The target was a bacterial CdiA-CT RNase A domain-containing protein from Cyanophyceae.

Target sequence: MLTHWKQSLAKSAGLLAVLTLVQSLYFTQSASAQCVPSNFSSNWLQRQEYLGGHTIDRHVGKSDQQLVDRLINAPRISAASTYSDLGTAATNIQAALRANRNRLNSWVLDAARGEKRAVNYRAREVVGRVASRPASMSNISNSRKLRAVMKKTAKGDCLLLTSYPAR

Starting minibinder sequence: MLTAEDRELLQELGRLLVRLGREPAGIVWDNYQVLRDGDPEARRAVREFIRAFNAGDREERRRLVNDFLDQF

Predicted complex (target, then binder):
């Protein structure tokens, strides 16, 4: 019944179009709230810094003396730490975010704008050095552990606010 | 040195972080290390933070954790 089927299809298409439109609206809204991107560009970490993060400024390529000085100047932090270099930071931070993707993507849906969330990760390699209290050049050690702190942006996605080797 | 009060503050901090939907172990560990190994000024600052967090409502706890995470 081609004519009957076309009339039934038109009525079903109207109902299907409404259901598809409603489902598309739900999926479209959900897709715009990703915290961990599907792909990381080669300059992703630098872009986070440009957009307001401070991973590179505080935690990349710091000398042991700079770590000790930071502990002295910031009495509330447990440690001051640095990734060995930018490449090590970018590689291992991205691994940490991938490992926490589901947690972070779920979190960002309900987080308030400006809200921050920390995640932890244990890398497969030493990622940097950690100076611990009491502040001393002799109290610095290598670490494979890291923390990443995400911030929900005004656009509803995430910014890497900071990331650092941890103990 | 950790007092009995310090241990109670840290336990409540951890419990309230879970209720807030935050990762508790890392933040508790950070504050524990300062209470254990910090100088008197650092220990005082951490106690003040934890007491304010534990006494706050949900919005104040979110603000205090956000500010804490900014330190790093």

All structures and outcomes described here were computed, and none was confirmed by experiment.

## Variant 1: Q71N

Next to the parent sequence, the Q71N variant was predicted to bind the target about equally well. Gln71, in the binder's fourth helix, hydrogen-bonded to target Arg70 through its backbone, and Asn71 did the same. A main-chain bond can survive a shorter side chain, which probably explained the tolerance. The mutation was not retained.

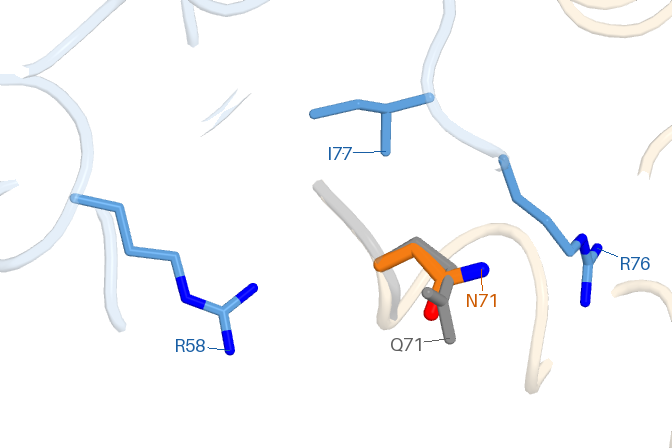
Q71N, with the old side chain in gray, the new one in orange and target Arg58, Arg76 and Ile77 in blue. In every panel, a dashed line is a polar contact in that particular model; the discussion ignores those that don't recur across predictions.

## Variant 2: E23T/F68E

Predicted binding after E23T/F68E was on par with that of the parent sequence. Replacing the binder's loop residue Glu23 with threonine removed a hydrogen bond to target Asn120. In helix 4, Phe68 had only grazed target Arg76, whereas Glu68 formed a salt bridge with it. Loss and gain may have cancelled, or both may have mattered little. Neither mutation was kept.

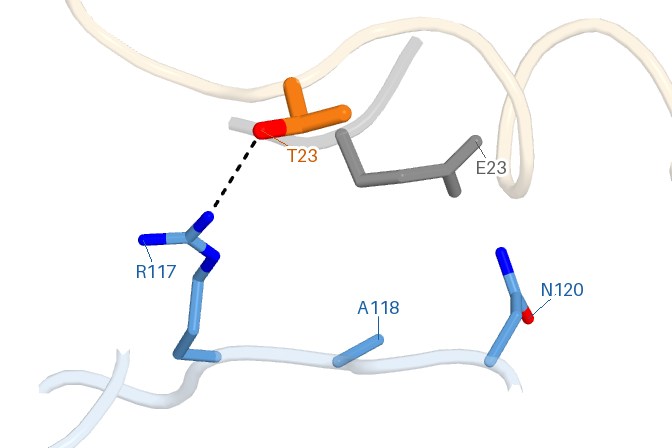
E23T beside target Arg117, Ala118 and Asn120.

## Variant 3: W29Y/F72Q

Swapping in W29Y/F72Q was expected to leave the design an equally good binder. Position 29, in helix 2, merely brushed target Arg167 with either ring. At the binder's C-terminus, glutamine lost the packing of Phe72 against target Ile77 and its backbone bond to Thr162. It still reached target His59, Arg70 and Tyr164, which apparently sufficed here. The parent sequence was unchanged.

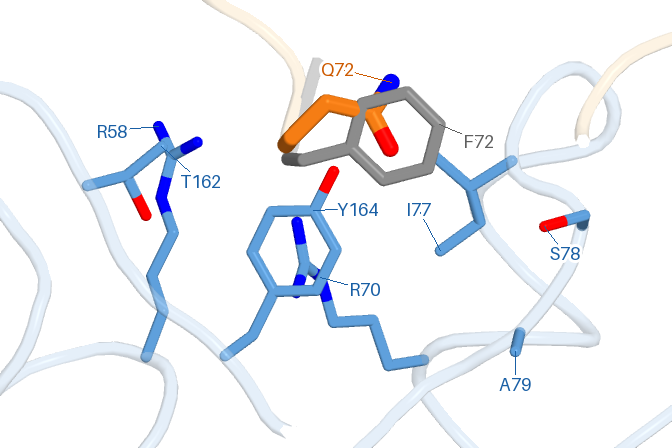
F72Q among target Arg70, Ile77, Thr162 and Tyr164.

## Variant 4: D30E/N66D

With D30E/N66D, the modelled association seemed to hold. In helix 2, Glu30 preserved the salt bridge of Asp30 to target Arg147 and its hydrogen bond to Ser78, trading packing against that serine for a bond to target Tyr164. In helix 4, Asp66 lay against target Lys116 and bonded to its backbone, as Asn66 had. Both replacements appeared to do much the same work as the originals, and neither was adopted.

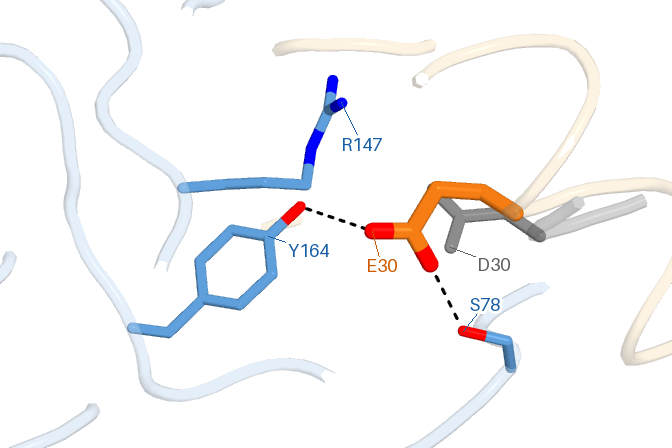
D30E with target Ser78, Arg147 and Tyr164.

## Variant 5: F72Q

The F72Q variant, modelled in complex with the target, was seemingly no different as a binder. The terminal residue again lost contact with target Ile77 and Thr162. Nearby, binder Asp70 gained a hydrogen bond to target His54, and binder Gln71 gained bonds to target Arg58 and Arg76, perhaps compensating for the missing ring. Phe72 stayed in the parent sequence.

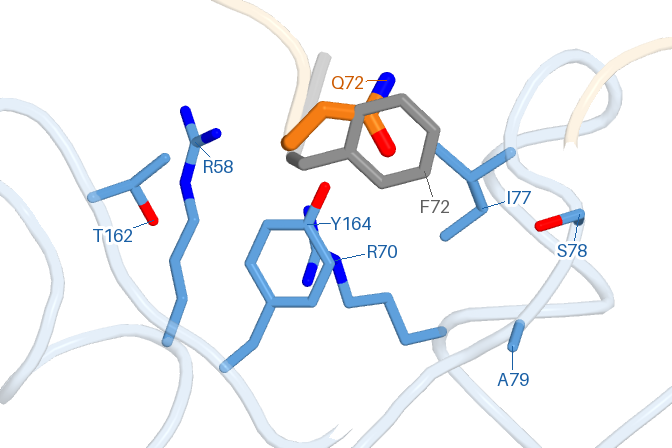
F72Q near target Arg58, Ile77, Thr162 and Tyr164.

## Variant 6: W29A

Compared with the parent sequence, W29A was predicted to bind about as well. Binder Trp29 had only skimmed target Arg167, and alanine made no lasting contact. That so large a ring could be removed suggested that it contributed little to recognition. The mutation was not carried forward.

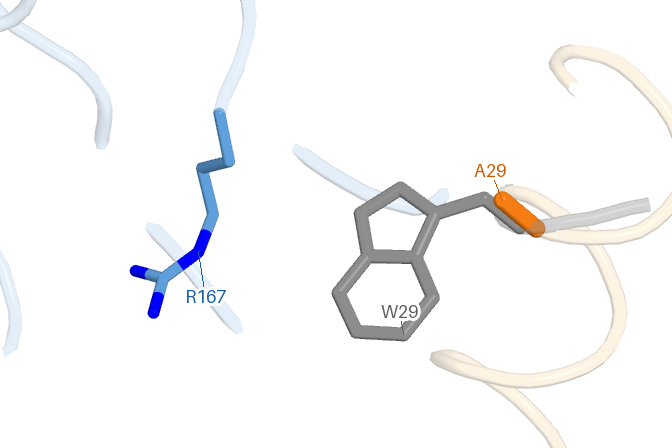
W29A beside target Arg167.

## Variant 7: L69E/F72Y

Computed binding after L69E/F72Y was worse than that of the parent sequence. Leu69, in helix 4, had rested against target Lys116 and Val149, and glutamate exchanged this packing for a salt bridge to target Arg147. Tyr72 kept the contacts of Phe72 and added hydrogen bonding to target Ser78, while binder Arg22 lost its salt bridge to target Glu115. Putting a charge in place of nonpolar packing at position 69 was a plausible cause, although it was not tested alone. The pair was discarded.

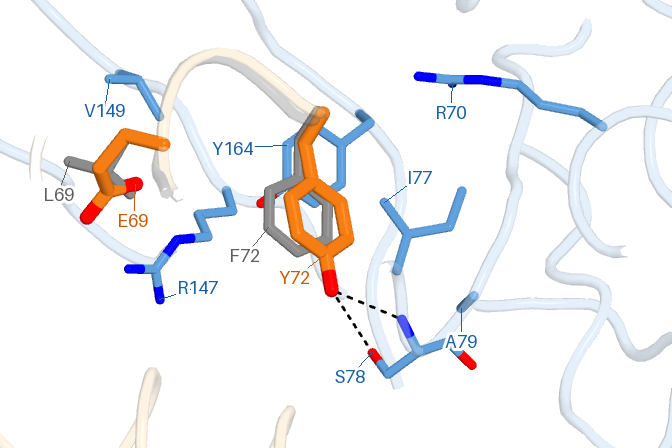
L69E/F72Y with target Ile77, Ser78, Arg147, Val149 and Tyr164.

## Variant 8: D37P

Introducing D37P was predicted to leave a far weaker binder. Asp37, in helix 2, had lain against target Arg133, but the variant could not be placed reliably on the target, so its contacts were unknown. Proline lacks the amide hydrogen that a helix uses, and it also removed a negative charge beside an arginine. Either might have contributed, and Asp37 was kept.

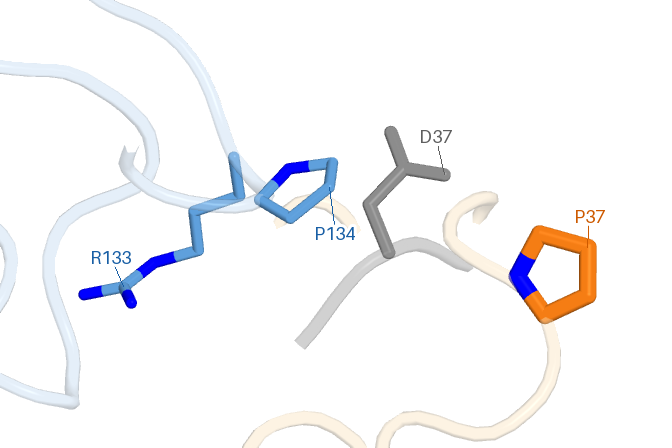
D37P laid onto the parent's pose, beside target Arg133 and Pro134.

## Variant 9: D37I

With D37I, the modelled association seemed to deteriorate sharply. Again no dependable binding geometry emerged, and the mutation was dropped. Isoleucine retains its amide hydrogen, so the simplest inference from both replacements was that the binder needed the small, acidic Asp37 next to target Arg133.

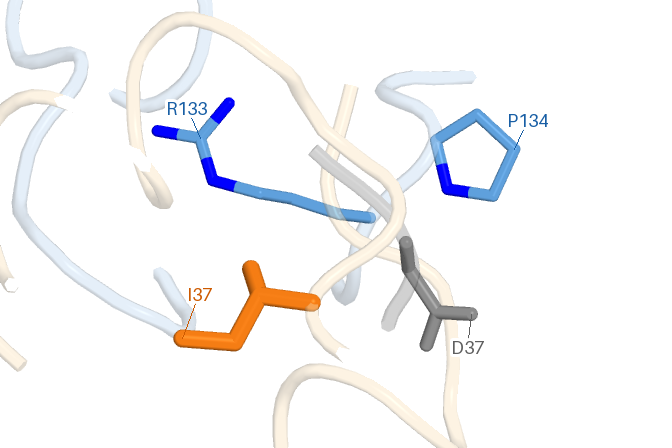
D37I laid onto the parent's pose, beside target Arg133 and Pro134.

## Variant 10: A42M/F72W

Modelled with the target, the A42M/F72W variant was seemingly a far weaker binder. In the parent, Ala42 of helix 3 touched target Pro75, and Phe72 sat against target Ile77 and Tyr164. Both mutations added bulk and might have crowded these sites, but the variant's placement was too uncertain to show this or to single out either one. Neither was retained.

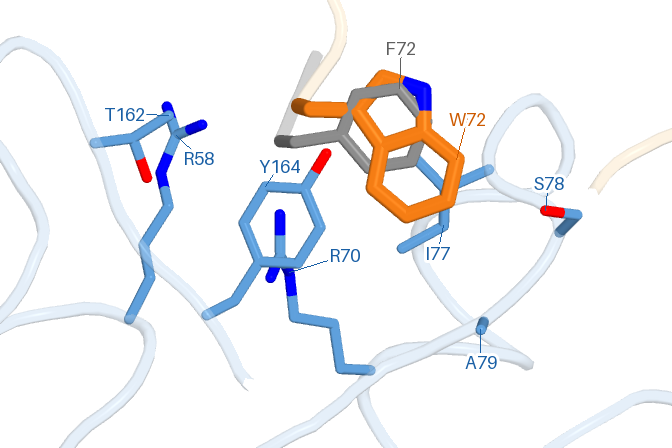
F72W among target Arg70, Ile77, Thr162 and Tyr164.

## Variant 11: G26D

Next to the parent sequence, the G26D variant was predicted to bind far better. Gly26, in helix 2, had scarcely reached target Arg147. Aspartate packed against that arginine, formed a salt bridge with it and hydrogen-bonded to target Asn120. Binder Glu23 also gained a salt bridge to target Arg117. The new carboxylate appeared to fill a vacant site that offered both an opposite charge and a hydrogen-bond donor. G26D entered the parent sequence.

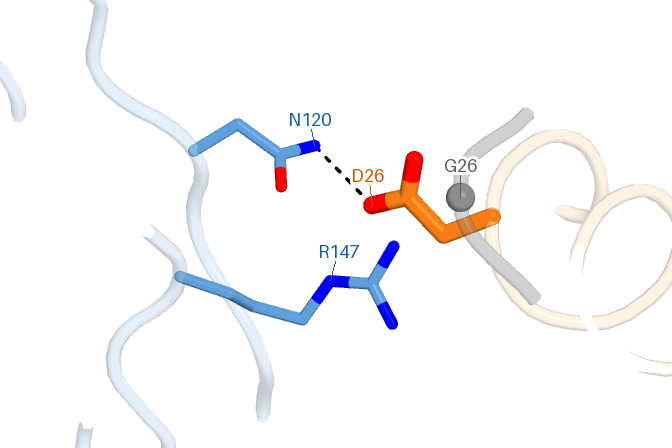
G26D with target Asn120 and Arg147.

## Variant 12: W29Y/Q71L

Predicted binding after W29Y/Q71L was better than that of the parent sequence. Neither residue at binder position 29 made steady contact with the target. Leu71 gave up the hydrogen bond that Gln71 made to target Arg76 in this parent, but kept the packing there and the backbone bond to target Arg70. Binder Asp70 also came to rest against target Leu161. Leucine may have suited the aliphatic stem of Arg76, though its effect was not isolated. Both mutations were carried forward.

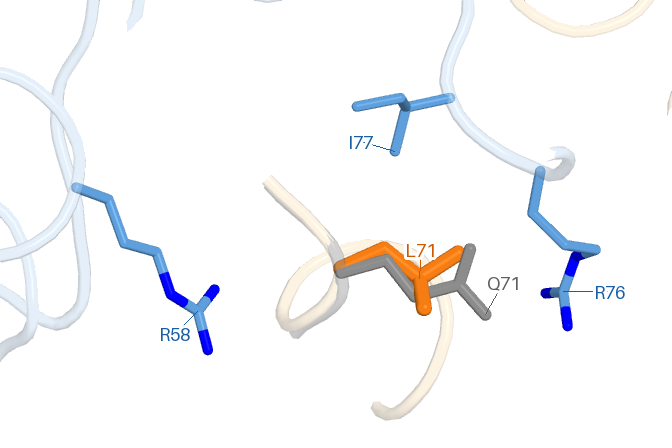
Q71L near target Arg58, Arg76 and Ile77.

## Variant 13: F49A

Swapping in F49A was expected to leave an equally good binder. Phe49, in helix 3, leaned on target Arg76, and alanine still made that contact. The aromatic ring therefore seemed dispensable for binding, but the parent sequence stayed as it was.

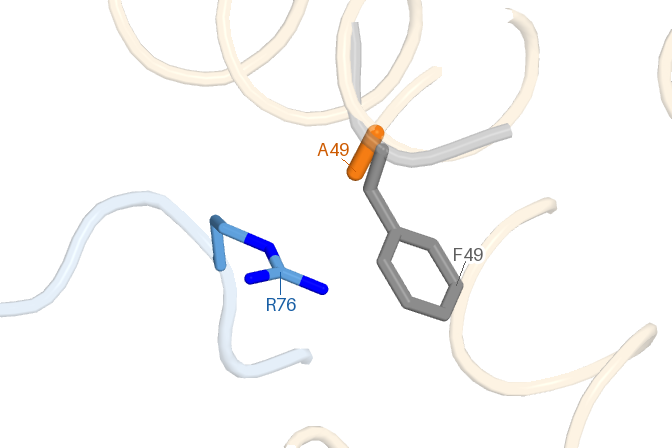
F49A beside target Arg76.

## Variant 14: F72Q

With F72Q in the current parent sequence, the modelled association seemed to deteriorate. Gln72 kept contact with target His59 and Tyr164, but lost packing against Ile77 and backbone bonds to Arg58 and Thr162. The mutation had been neutral earlier, when binder Gln71 could offer a side-chain hydrogen bond. Leu71 could not, which may have made the ring harder to spare. Phe72 was retained.

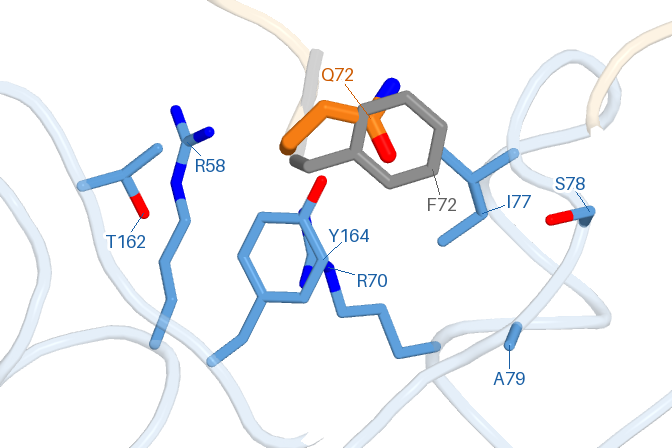
F72Q with target Arg58, Ile77, Thr162 and Tyr164.

## Variant 15: D30E/L71R

The D30E/L71R variant, modelled in the complex, was seemingly a far weaker binder. Glu30 maintained the salt bridge to target Arg147. Arg71 kept the contacts of leucine but brought a positive charge close to target Arg76, which also lost its contact with binder Phe49. Because D30E had been tolerated in another pairing, repulsion was the likelier cause, although the mutations were not separated. Both were discarded.

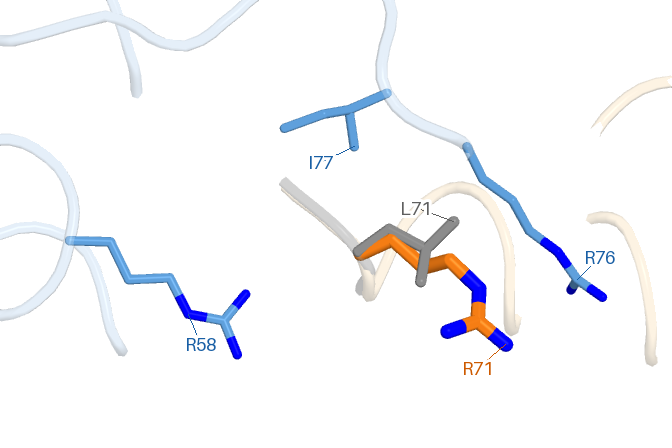
L71R near target Arg58, Arg76 and Ile77.

## Variant 16: R22D

Relative to the parent sequence, R22D was predicted to bind about equally well. The binder's loop residue Arg22 had paired with target Glu115 and bonded to the backbone of target Lys116. Aspartate paired with target Arg117 instead, while binder Arg62 took over Glu115. With partners of either sign nearby, the loop could apparently accommodate a reversed charge. The mutation was not adopted.

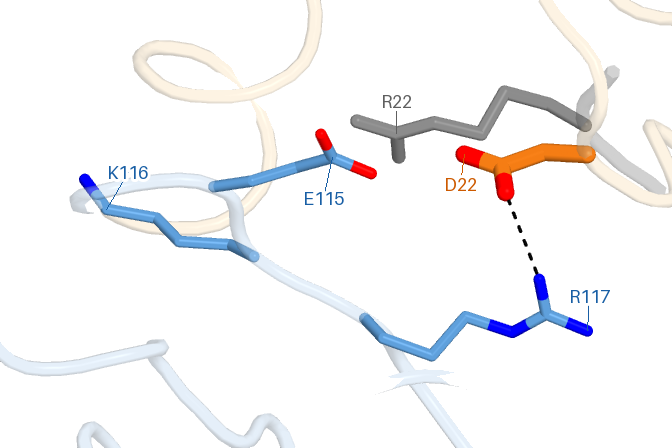
R22D with target Glu115, Lys116 and Arg117.

## Variant 17: L71F

Computed binding after L71F was worse than that of the parent sequence. Like leucine, Phe71 lay against target Arg76 and bonded through its backbone to target Arg70, and it added a backbone bond to target Arg58. These contacts did not explain the decline. Leu71 was kept.

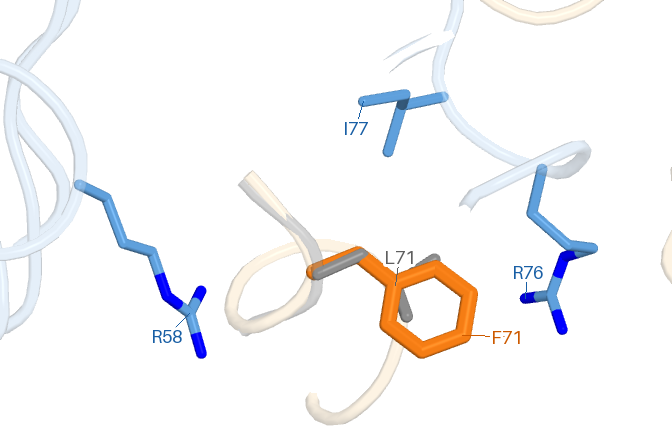
L71F beside target Arg58, Arg76 and Ile77.

## Variant 18: L69W

Introducing L69W was predicted to leave a stronger binder. In this parent, Leu69 packed only against target Lys116, whereas tryptophan also reached target Ala118, Arg147 and Val149. The broad indole probably covered more of the nonpolar surface of these strands, enough to outweigh polar contacts lost by binder Arg22 and Glu23. This reading also fitted the poorer prediction for the variant containing Glu69. L69W joined the parent sequence.

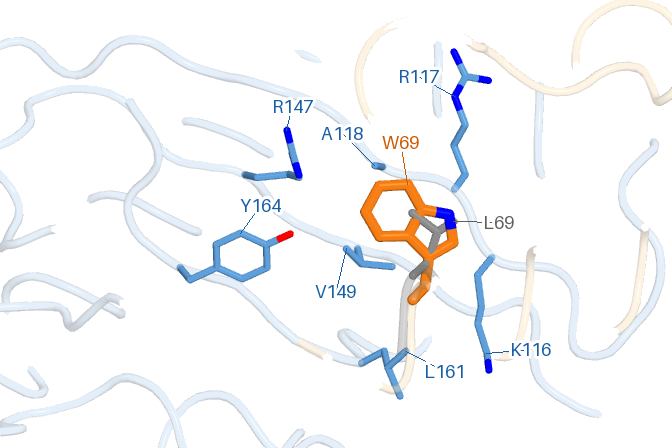
L69W among target Lys116, Ala118, Arg147 and Val149.

## Variant 19: A42L

With A42L, the modelled association seemed to deteriorate greatly. Leucine kept the contact of Ala42 with target Pro75 and extended to target Arg133, but binder Ala45 and Val34 lost their respective contacts with those residues. The larger side chain may have wedged helices 2 and 3 away from the target, consistent with the result for the variant containing Met42. The mutation was rejected.

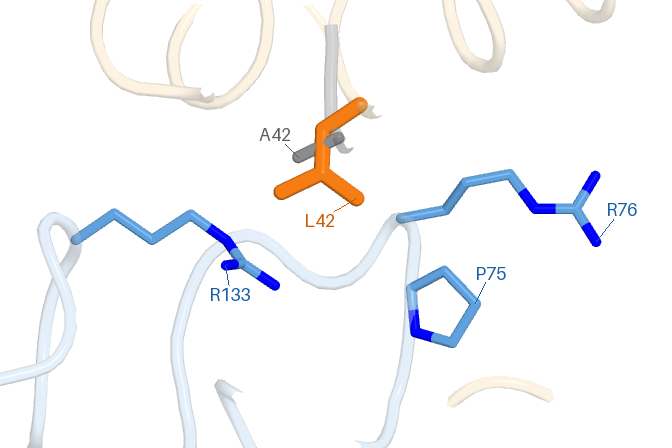
A42L with target Pro75, Arg76 and Arg133.

## The resulting design

The best design overall carried G26D/W29Y/L69W/Q71L and was predicted to bind far better than the starting sequence, with a confidently modelled interface.

Final sequence: MLTAEDRELLQELGRLLVRLGREPADIVYDNYQVLRDGDPEARRAVREFIRAFNAGDREERRRLVNDFWDLF

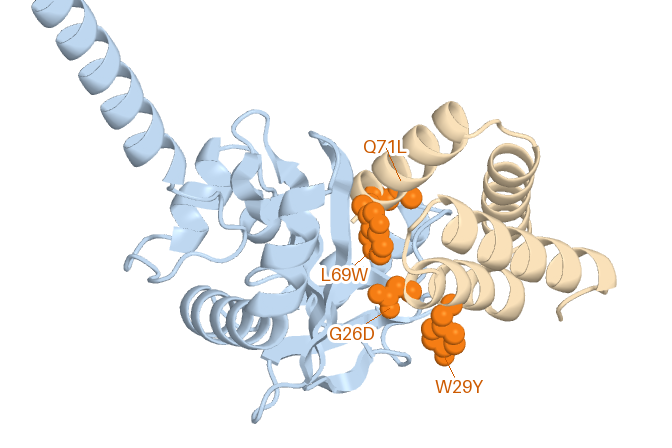
The whole final complex, with the target in pale blue, the binder in pale orange and the side chains of G26D/W29Y/L69W/Q71L as orange spheres.

The predictions favored acidic side chains on helix 2, facing the target's arginines. The clearest case was binder Asp26, which engaged target Arg147 and Asn120. Binder Asp30 shared that arginine, and Asp37 lay against target Arg133. Toward the binder's C-terminus they favored nonpolar side chains: Trp69 across the target's strands, Phe72 against target Ile77 and Tyr164, and leucine over phenylalanine at position 71. Backbone hydrogen bonds from binder residues 70 to 72 accompanied this packing, while position 42 did best as a small alanine against target Pro75.

Binder positions 22, 29 and 49 tolerated substantial changes. The predictions argued against replacing Asp37 with proline or isoleucine, enlarging Ala42, or removing the ring of Phe72 from the improved design. On the less direct evidence of paired mutations, they also disfavored a negative charge at position 69 and a positive charge at position 71, beside target Arg76.